Designing a minibinder against the chaperone GrpE

A tyrosine on a β-strand is the only aromatic residue at this site on GrpE, a molecular chaperone from Gammaproteobacteria. Around it lie further strands, the start of a helix and loops rich in charged residues. The sequence used here may represent just one domain of the protein.

Target sequence: MQPQTKQEIKVPKMYLTILNHLYEIERKVGDLDEFKKITRNIEKIKNAFLLEDGNEISYEDPMGQKFDETRLDLEAHIVGTNTENLEVIDVVKPIIRVKNQLLGRSYVVQRGIVSVESK

Starting binder, 93 residues: NSFLVEIIFRILLFVKQMLRDIREDQMEGGENPENSKILREAREILEVAKEMVEELAREGEISPEERERFERFIEALEEEVEEMFLIRIRFVD

All structures and binding effects described here are computed, and none is measured. Each trial makes substitutions in the parent, meaning the best design so far, and is compared with it. Substitutions always refer to the binder.

Trial 1 makes Glu24Asp in helix 1 and Arg69Phe in helix 3. The starting design cannot be placed reliably on the target, so neither original residue has known contacts. Given these substitutions, the variant is expected to surpass the parent in binding, and it becomes the new parent. Asp24 forms a salt bridge with target Arg111, and Phe69 rests against target Asp68 and Thr70. A charge pair and a broad ring may together help settle the helices on the site.

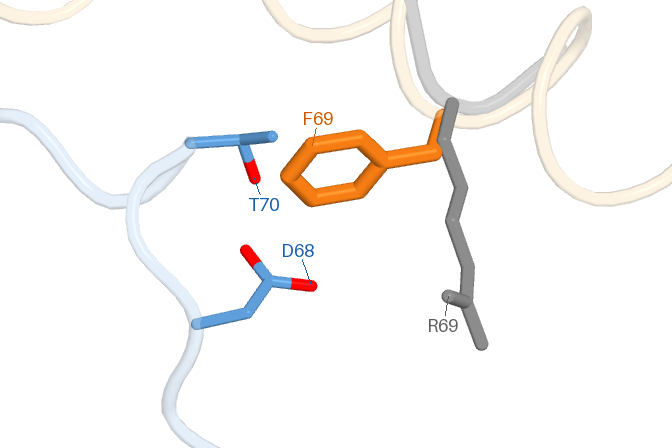
Arg69Phe with target Asp68 and Thr70, showing the old side chain in gray, the new one in orange and target residues in blue. Dashes in these pictures mark polar contacts in a single prediction; the text follows the consensus of the predictions, so the two can differ.

Trial 2 combines Leu39Gln in helix 2 with Phe85Leu in helix 3. Leu39 has no consistent target contact, and Phe85 only grazes target Lys6. On this prediction, the pair would make binding weaker, so the parent stays. Both new residues brush target Lys6, and binder Ile89 gains contact with target Val11. These contacts do not explain the loss.

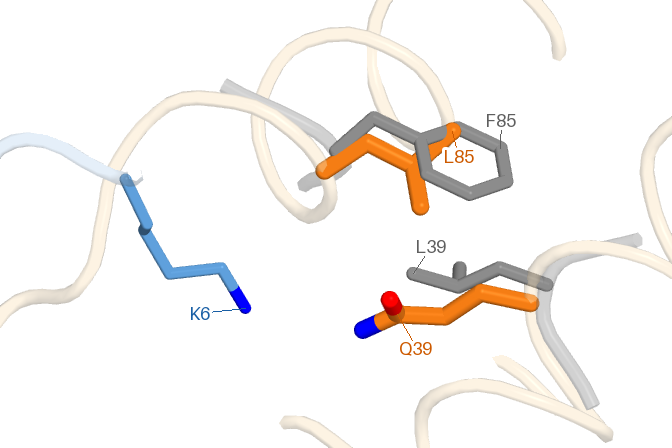
Phe85Leu and Leu39Gln with target Lys6.

Trial 3 makes Leu13Arg and Arg23Gln in helix 1, and Leu86Asn at the end of helix 3. Leu13 lies against target Glu69, Arg23 has no regular partner, and Leu86 hydrogen-bonds backbone to backbone with target Gln7. The variant is predicted to bind more tightly, and all three substitutions are kept. Arg13 hardly reaches Glu69, Asn86 preserves the backbone bond, and Gln23 hydrogen-bonds to target Arg111. Replacing a positive charge near that arginine with a neutral acceptor is a plausible benefit, though it is not tested alone.

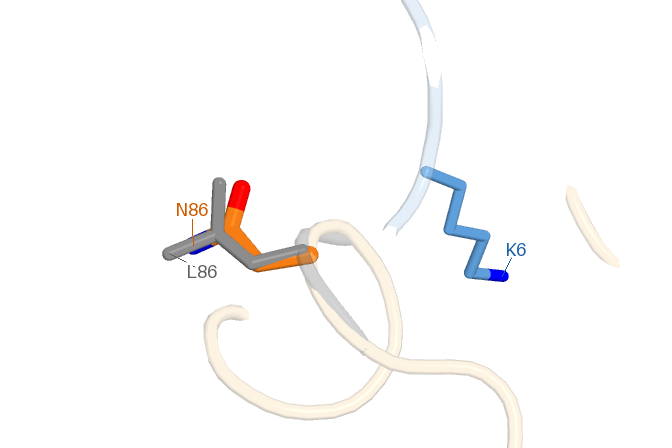
Leu86Asn with target Lys6.

Trial 4 makes Asn86Trp and, in the binder's strand, Val92Tyr. Asn86 has its backbone bond to target Gln7, while Val92 touches target Lys10 and Pro12 and pairs its backbone with target Val11 and Lys13. If we introduce both, the prediction is much looser binding, and the parent is retained. The backbone bonds survive, Trp86 reaches target Pro3, and Tyr92 adds contact with Val11, but binder Arg88 stops packing against target Lys6. Bulky rings at the two ends of the strand may disturb its fit despite the added contact.

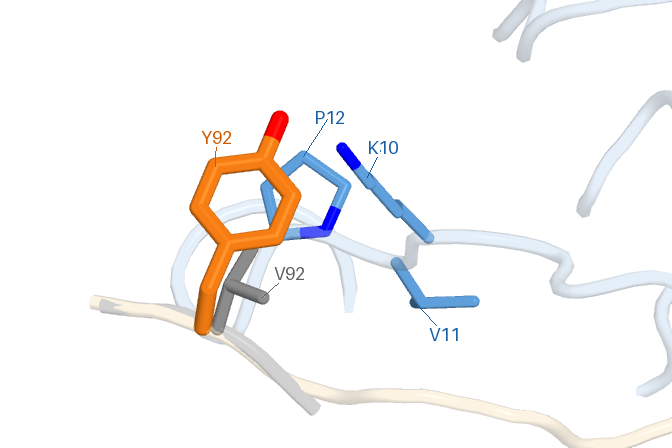
Val92Tyr with target Lys10, Val11 and Pro12.

Trial 5 pairs Lys16Leu in helix 1 with Ile89Val in the strand. Lys16 forms a salt bridge with target Glu69, hydrogen-bonds to its backbone and leans on target Leu72. Ile89 sits against target Ile9 and Val109. Given this pair, the variant is expected to fall far short of the parent and is dropped. It has no dependable modelled position on the target. Leucine cannot supply lysine's polar bonds, and valine fills less space than isoleucine, so either change could be responsible.

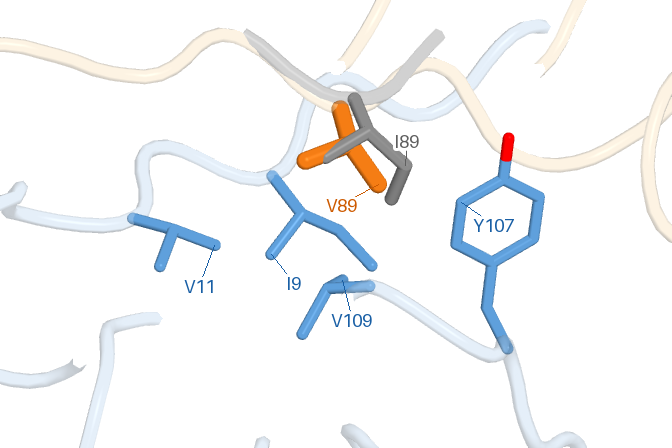
Ile89Val with target Ile9, Val11, Tyr107 and Val109.

Trial 6 makes Ser36Tyr in helix 2 and Glu83Asp in helix 3. Ser36 makes no lasting target contact, and Glu83 lies against target Tyr107. On this prediction, the substitutions would strengthen binding, and the variant takes over as parent. Tyr36 reaches target Gln2, while Asp83 keeps the Tyr107 contact and gains a salt bridge to target Arg105. The shorter acid may hold its charge in a better place, and the tyrosine may help by engaging the target's N-terminus.

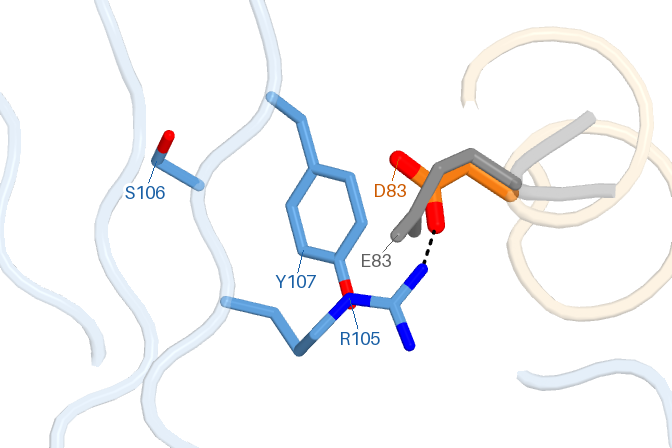
Glu83Asp with target Arg105, Ser106 and Tyr107.

Trial 7 makes Asp24Gln and, in the strand, Arg88Ile. Asp24 pairs with target Arg111. Arg88 packs against target Lys6 and Glu8, forms a salt bridge with Glu8, and makes backbone bonds with target Gln7 and Ile9. Modelled binding is far looser, and neither substitution is kept. Gln24 has no stable partner, and Ile88 retains the backbone bonds and Lys6 but loses Glu8. Binder Ile89 also comes away from target Ile9, and binder Arg90 is no longer near the like charge of target Lys10. The lost salt bridges are the likeliest cause.

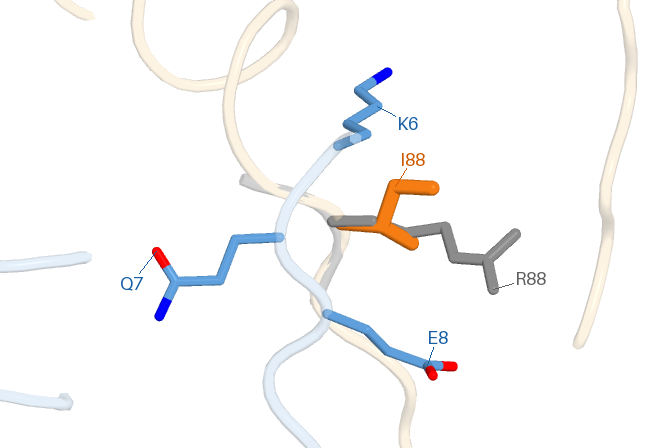
Arg88Ile with target Lys6, Gln7 and Glu8.

Trial 8 combines Arg72Gln in helix 3 with Arg88Ala. Arg72 forms a salt bridge with target Asp68 and both packs against and hydrogen-bonds to target Thr70, while Arg88 pairs with target Glu8. If we introduce these, we expect much weaker binding, so the parent stands. Gln72 keeps only the packing on Thr70, and Ala88 loses Glu8 while holding its backbone bonds and contact with target Lys6. Binder Arg90 again moves away from target Lys10, but that relief seems too small to offset leaving the acids without these partners.

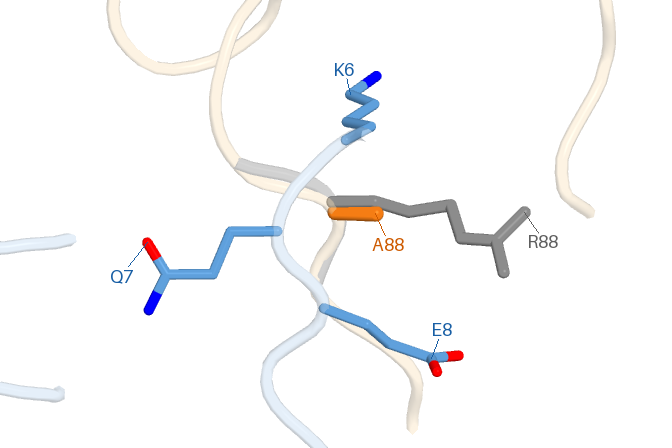
Arg88Ala with target Lys6, Gln7 and Glu8.

Trial 9 makes Phe73Tyr in helix 3 and Arg90Tyr in the strand. Phe73 covers target Glu69 and Thr70. Arg90 forms a salt bridge with target Glu8, sits near target Lys10, and makes backbone bonds with target Ile9 and Val11. Given both tyrosines, the variant is expected to trail the parent by a wide margin and is set aside. Tyr73 touches the same residues, while Tyr90 trades the salt bridge for a hydrogen bond and packs against Lys10.

Nearby contacts shift too. Binder Arg13 takes over the Glu69 salt bridge from binder Lys16, and Gln23 bonds to the backbone of target Val108. Binder Arg72 loses its packing on Thr70, and Phe91 loses target Val109. The added hydroxyl at 73 may unsettle the helices, or the lost charge at 90 may be the main cost.

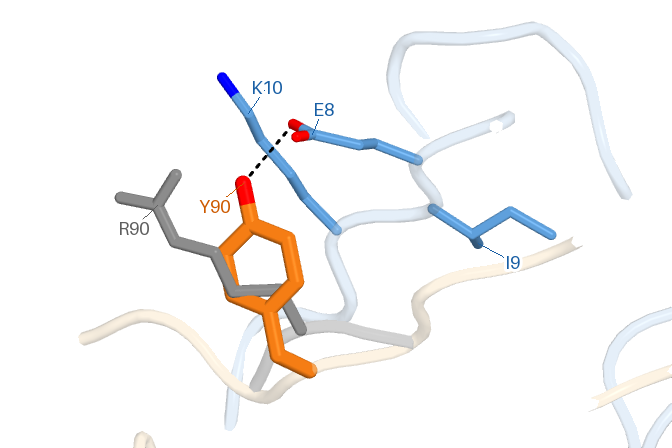
Arg90Tyr with target Glu8, Ile9 and Lys10.

Trial 10 pairs Phe73Leu with Asp93Asn at the binder's C-terminus. Phe73 rests on target Glu69 and Thr70, and Asp93 forms a salt bridge with target Lys13. On this prediction, binding would be far weaker, and the parent is unchanged. No reliable bound arrangement emerges. Losing a flat ring over the target loop and a charge at the strand's end could both contribute.

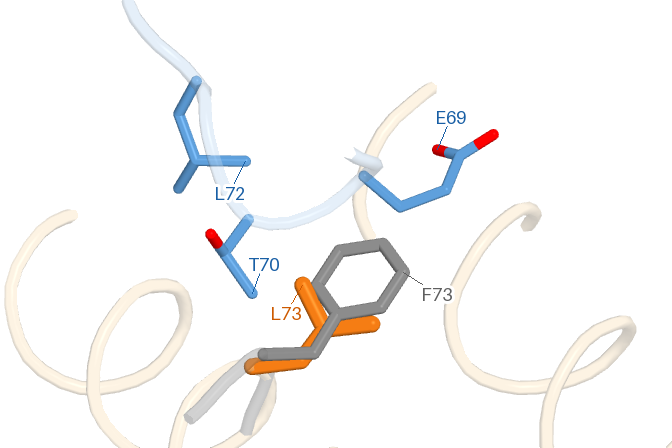
Phe73Leu with target Glu69, Thr70 and Leu72.

Trial 11 makes Ala76Phe and Glu79Ala, both in helix 3. Ala76 fits against target Leu72, and Glu79 has only glancing contact with target Arg105. The variant is predicted to bind less tightly and is not kept. Phe76 contacts target Thr70 in place of Leu72, and Ala79 has no consistent partner. Binder Arg72 loses its hold on Thr70, and Ile89 loses target Val109. The large ring probably crowds out the neighbouring arginine, though removing the acid may also matter.

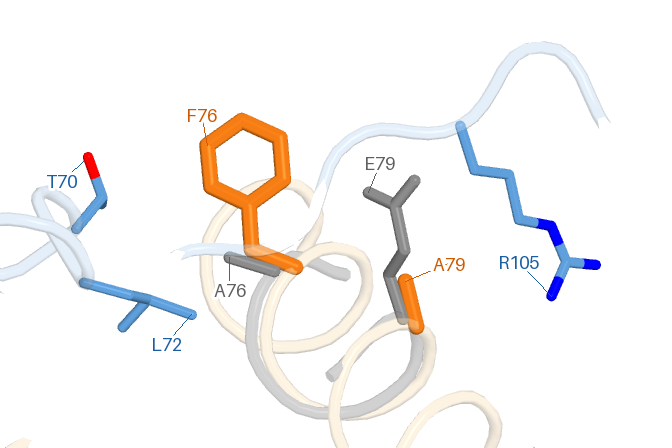
Ala76Phe and Glu79Ala with target Thr70, Leu72 and Arg105.

Trial 12 combines Arg20Asn in helix 1 with Asp83Pro. Arg20 hydrogen-bonds to the backbone of target Leu74 and lies against target Arg111 despite their like charges. Asp83 contacts target Arg105 and Tyr107. If we introduce this pair, predicted binding falls sharply, so we keep the parent. The variant cannot be placed with confidence. Asparagine may be too short to reach the Leu74 backbone, while proline removes a salt bridge and may distort helix 3.

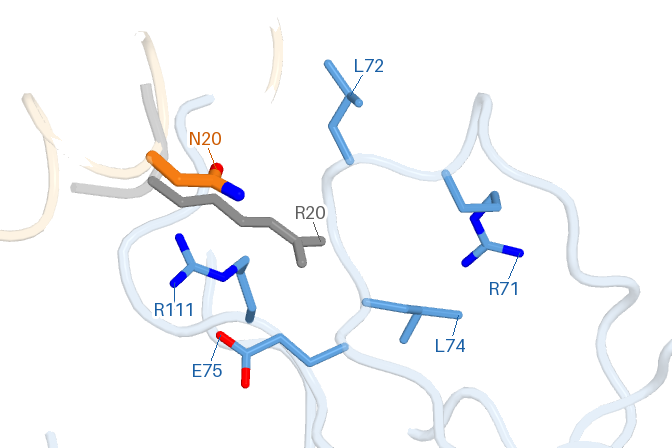
Arg20Asn with target Arg71, Leu72, Leu74, Glu75 and Arg111.

Trial 13 makes Arg13Ser and Ile89Leu. Arg13 just brushes target Glu69, whereas Ile89 packs against target Ile9 and Val109. Given these substitutions, the variant is expected to bind far less well than the parent and is discarded. Its position on the target is again uncertain. With trial 5, this suggests that position 89 needs both the size and the β-branching of isoleucine, although each test includes another substitution.

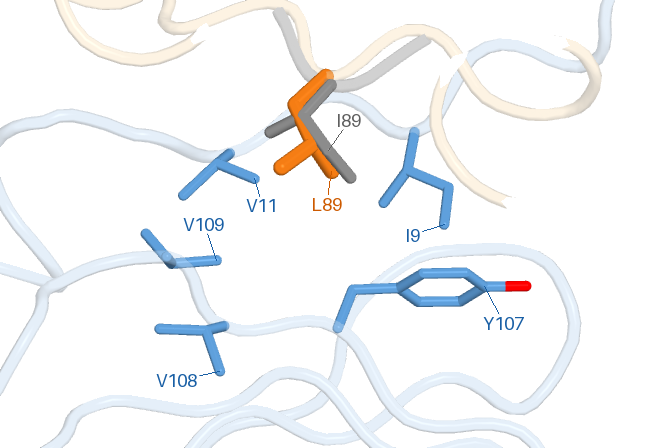
Ile89Leu with target Ile9, Val11, Tyr107, Val108 and Val109.

Trial 14 makes Glu51Pro in helix 2 and Ile87Val at the start of the strand. Glu51 has no regular target contact, and Ile87 touches target Gln7, Ile9 and Tyr107. On this prediction, the pair would tighten binding, and the variant becomes the parent. Pro51 likewise stays off the target, while Val87 keeps Ile9 and Tyr107 and gives up Gln7. Valine may fit more easily while still favoring a strand, but the contacts offer no clear explanation, and an indirect effect of the proline is possible.

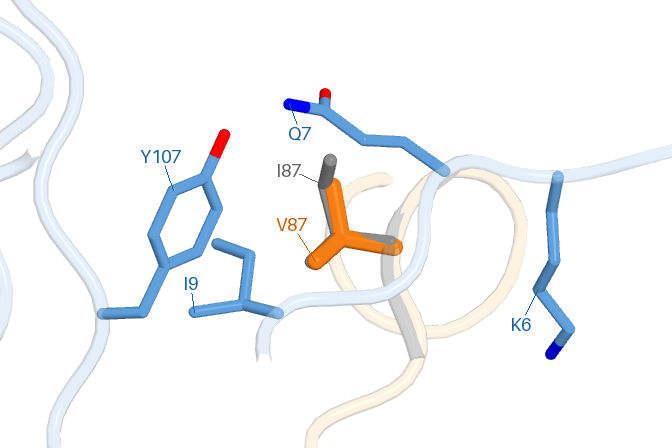
Ile87Val with target Lys6, Gln7, Ile9 and Tyr107.

Trial 15 pairs Phe85Ile with Phe91Leu in the strand. Phe85 skims target Lys6, and Phe91 nestles among target Val11, Lys13, Leu16 and Val109. Computed binding is looser, and the parent remains. Ile85 still skims Lys6, but Leu91 no longer reaches Val109. Binder Met27 now packs against Val109, and Gln23 bonds to the backbone of target Val108. Leucine probably underfills this hydrophobic patch, though Phe85 is also replaced in the predicted loss of trial 2 and may have a role of its own.

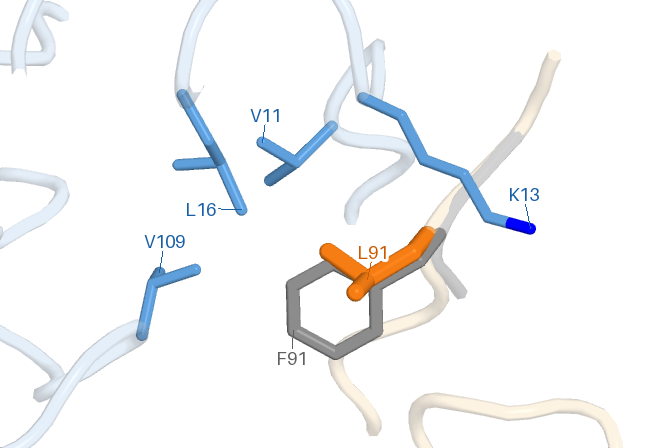
Phe91Leu with target Val11, Lys13, Leu16 and Val109.

Trial 16 combines Met27His in helix 1 with Asp93Asn. Met27 lightly touches target Lys13, Leu16 and Val109, and Asp93 pairs with that lysine. If we introduce both, we expect weaker binding, so neither is carried forward. His27 hydrogen-bonds to the Val109 backbone, while Asn93 keeps only faint contact with Lys13. The new bond apparently does not repay the loss of a salt bridge and a nonpolar side chain. The bound position survives here, which suggests that Phe73Leu has a part in the larger predicted loss of trial 10.

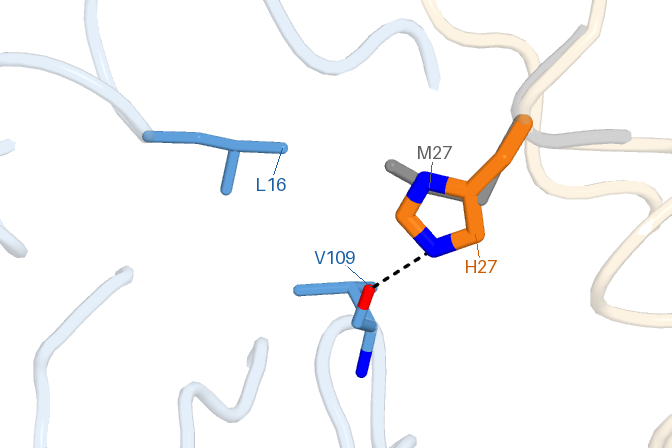
Met27His with target Leu16 and Val109.

Trial 17 makes Arg88Asn and Asp93Asn, whose original residues form salt bridges with target Glu8 and Lys13, respectively. Given the two asparagines, the variant is expected to fall short of the parent and is not adopted. Asn88 keeps its backbone bonds and contact with target Lys6, but both salt bridges disappear. Backbone pairing appears able to hold the strand in place, with complementary charges adding to its predicted strength.

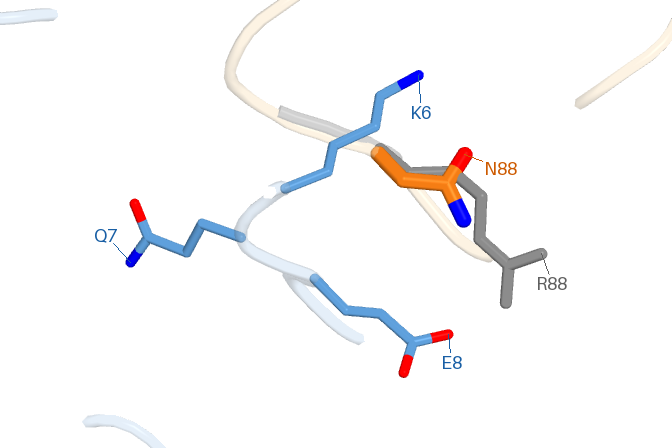
Arg88Asn with target Lys6, Gln7 and Glu8.

Trial 18 makes Lys16Ile, Asn86Gln and Arg88Tyr. Lys16 engages target Glu69 and Leu72, Asn86 bonds to the backbone of target Gln7, and Arg88 pairs with target Glu8. On this prediction, the three would weaken binding greatly, and the parent is kept. The variant finds no convincing position on the target. Other replacements at 86 and 88 preserve a bound position, whereas both variants lacking Lys16 lose it, which points toward the lysine without isolating it.

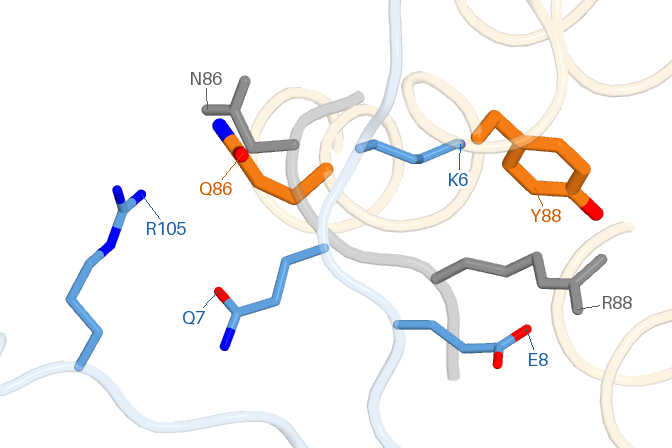
Arg88Tyr and Asn86Gln with target Lys6, Gln7, Glu8 and Arg105, with the variant superimposed on the parent's pose.

Trial 19 pairs Tyr36Leu with Arg88Trp. In this parent Tyr36 rests against target Pro3, and Arg88 has its salt bridge to target Glu8. The variant is predicted to be the looser binder and is not kept. Leu36 has no steady hold on the target. Trp88 packs against target Lys6 and Glu8 and preserves the backbone bonds, but cannot pair charges. As with the other replacements at 88, the missing positive charge is a likely cost.

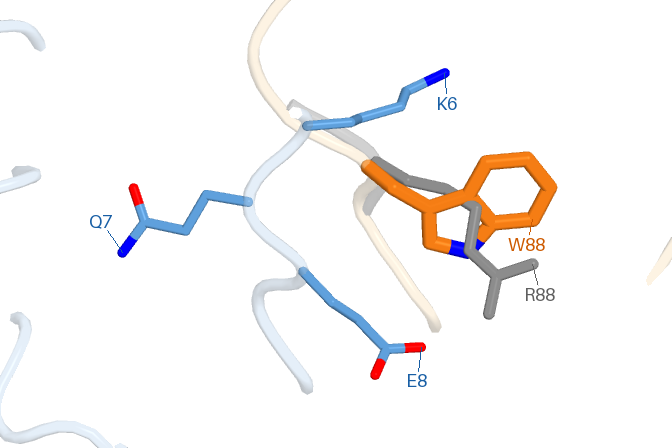
Arg88Trp with target Lys6, Gln7 and Glu8.

The best design overall is the one from trial 14, carrying Leu13Arg, Arg23Gln, Glu24Asp, Ser36Tyr, Glu51Pro, Arg69Phe, Glu83Asp, Leu86Asn and Ile87Val. It is predicted to bind far better than the starting design, with a confidently modelled interface.

Final sequence: NSFLVEIIFRILRFVKQMLRDIQDDQMEGGENPENYKILREAREILEVAKPMVEELAREGEISPEEREFFERFIEALEEEVEDMFNVRIRFVD

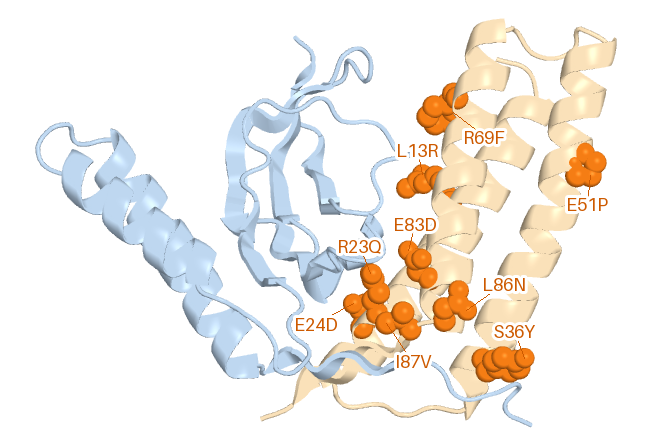
The whole final complex, with the target in pale blue, the binder in pale orange and side chains that differ from the start as orange spheres.

The predictions favor a binder whose residues 86 to 92 pair their backbone with the target stretch from Gln7 to Lys13. On the nonpolar side of this strand, they favor Val87 against target Ile9 and Tyr107, Ile89 against target Ile9 and Val109, and Phe91 among target Val11, Leu16 and Val109. Its charged residues should complement the target, with Arg88 and Arg90 meeting target Glu8 and Asp93 meeting target Lys13.

On the helices, the predictions favor short acids at binder positions 24 and 83 for target Arg111 and Arg105, with neutral Gln23 beside Arg111 and long Arg20 reaching the backbone of target Leu74. The target's acidic loop suits binder Lys16 at Glu69 and binder Arg72 at Asp68, with phenylalanines at binder positions 69 and 73 covering it and a small Ala76 against target Leu72. Binder Tyr36 adds contact with the target's N-terminus.

The changes to avoid, on these predictions, are neutralizing the salt bridges, reshaping Ile89, replacing Phe73 or Phe91, putting proline at 83, and adding bulky rings at 76, 86 or 92. Because every trial changes more than one residue, each preference for a single position remains an inference.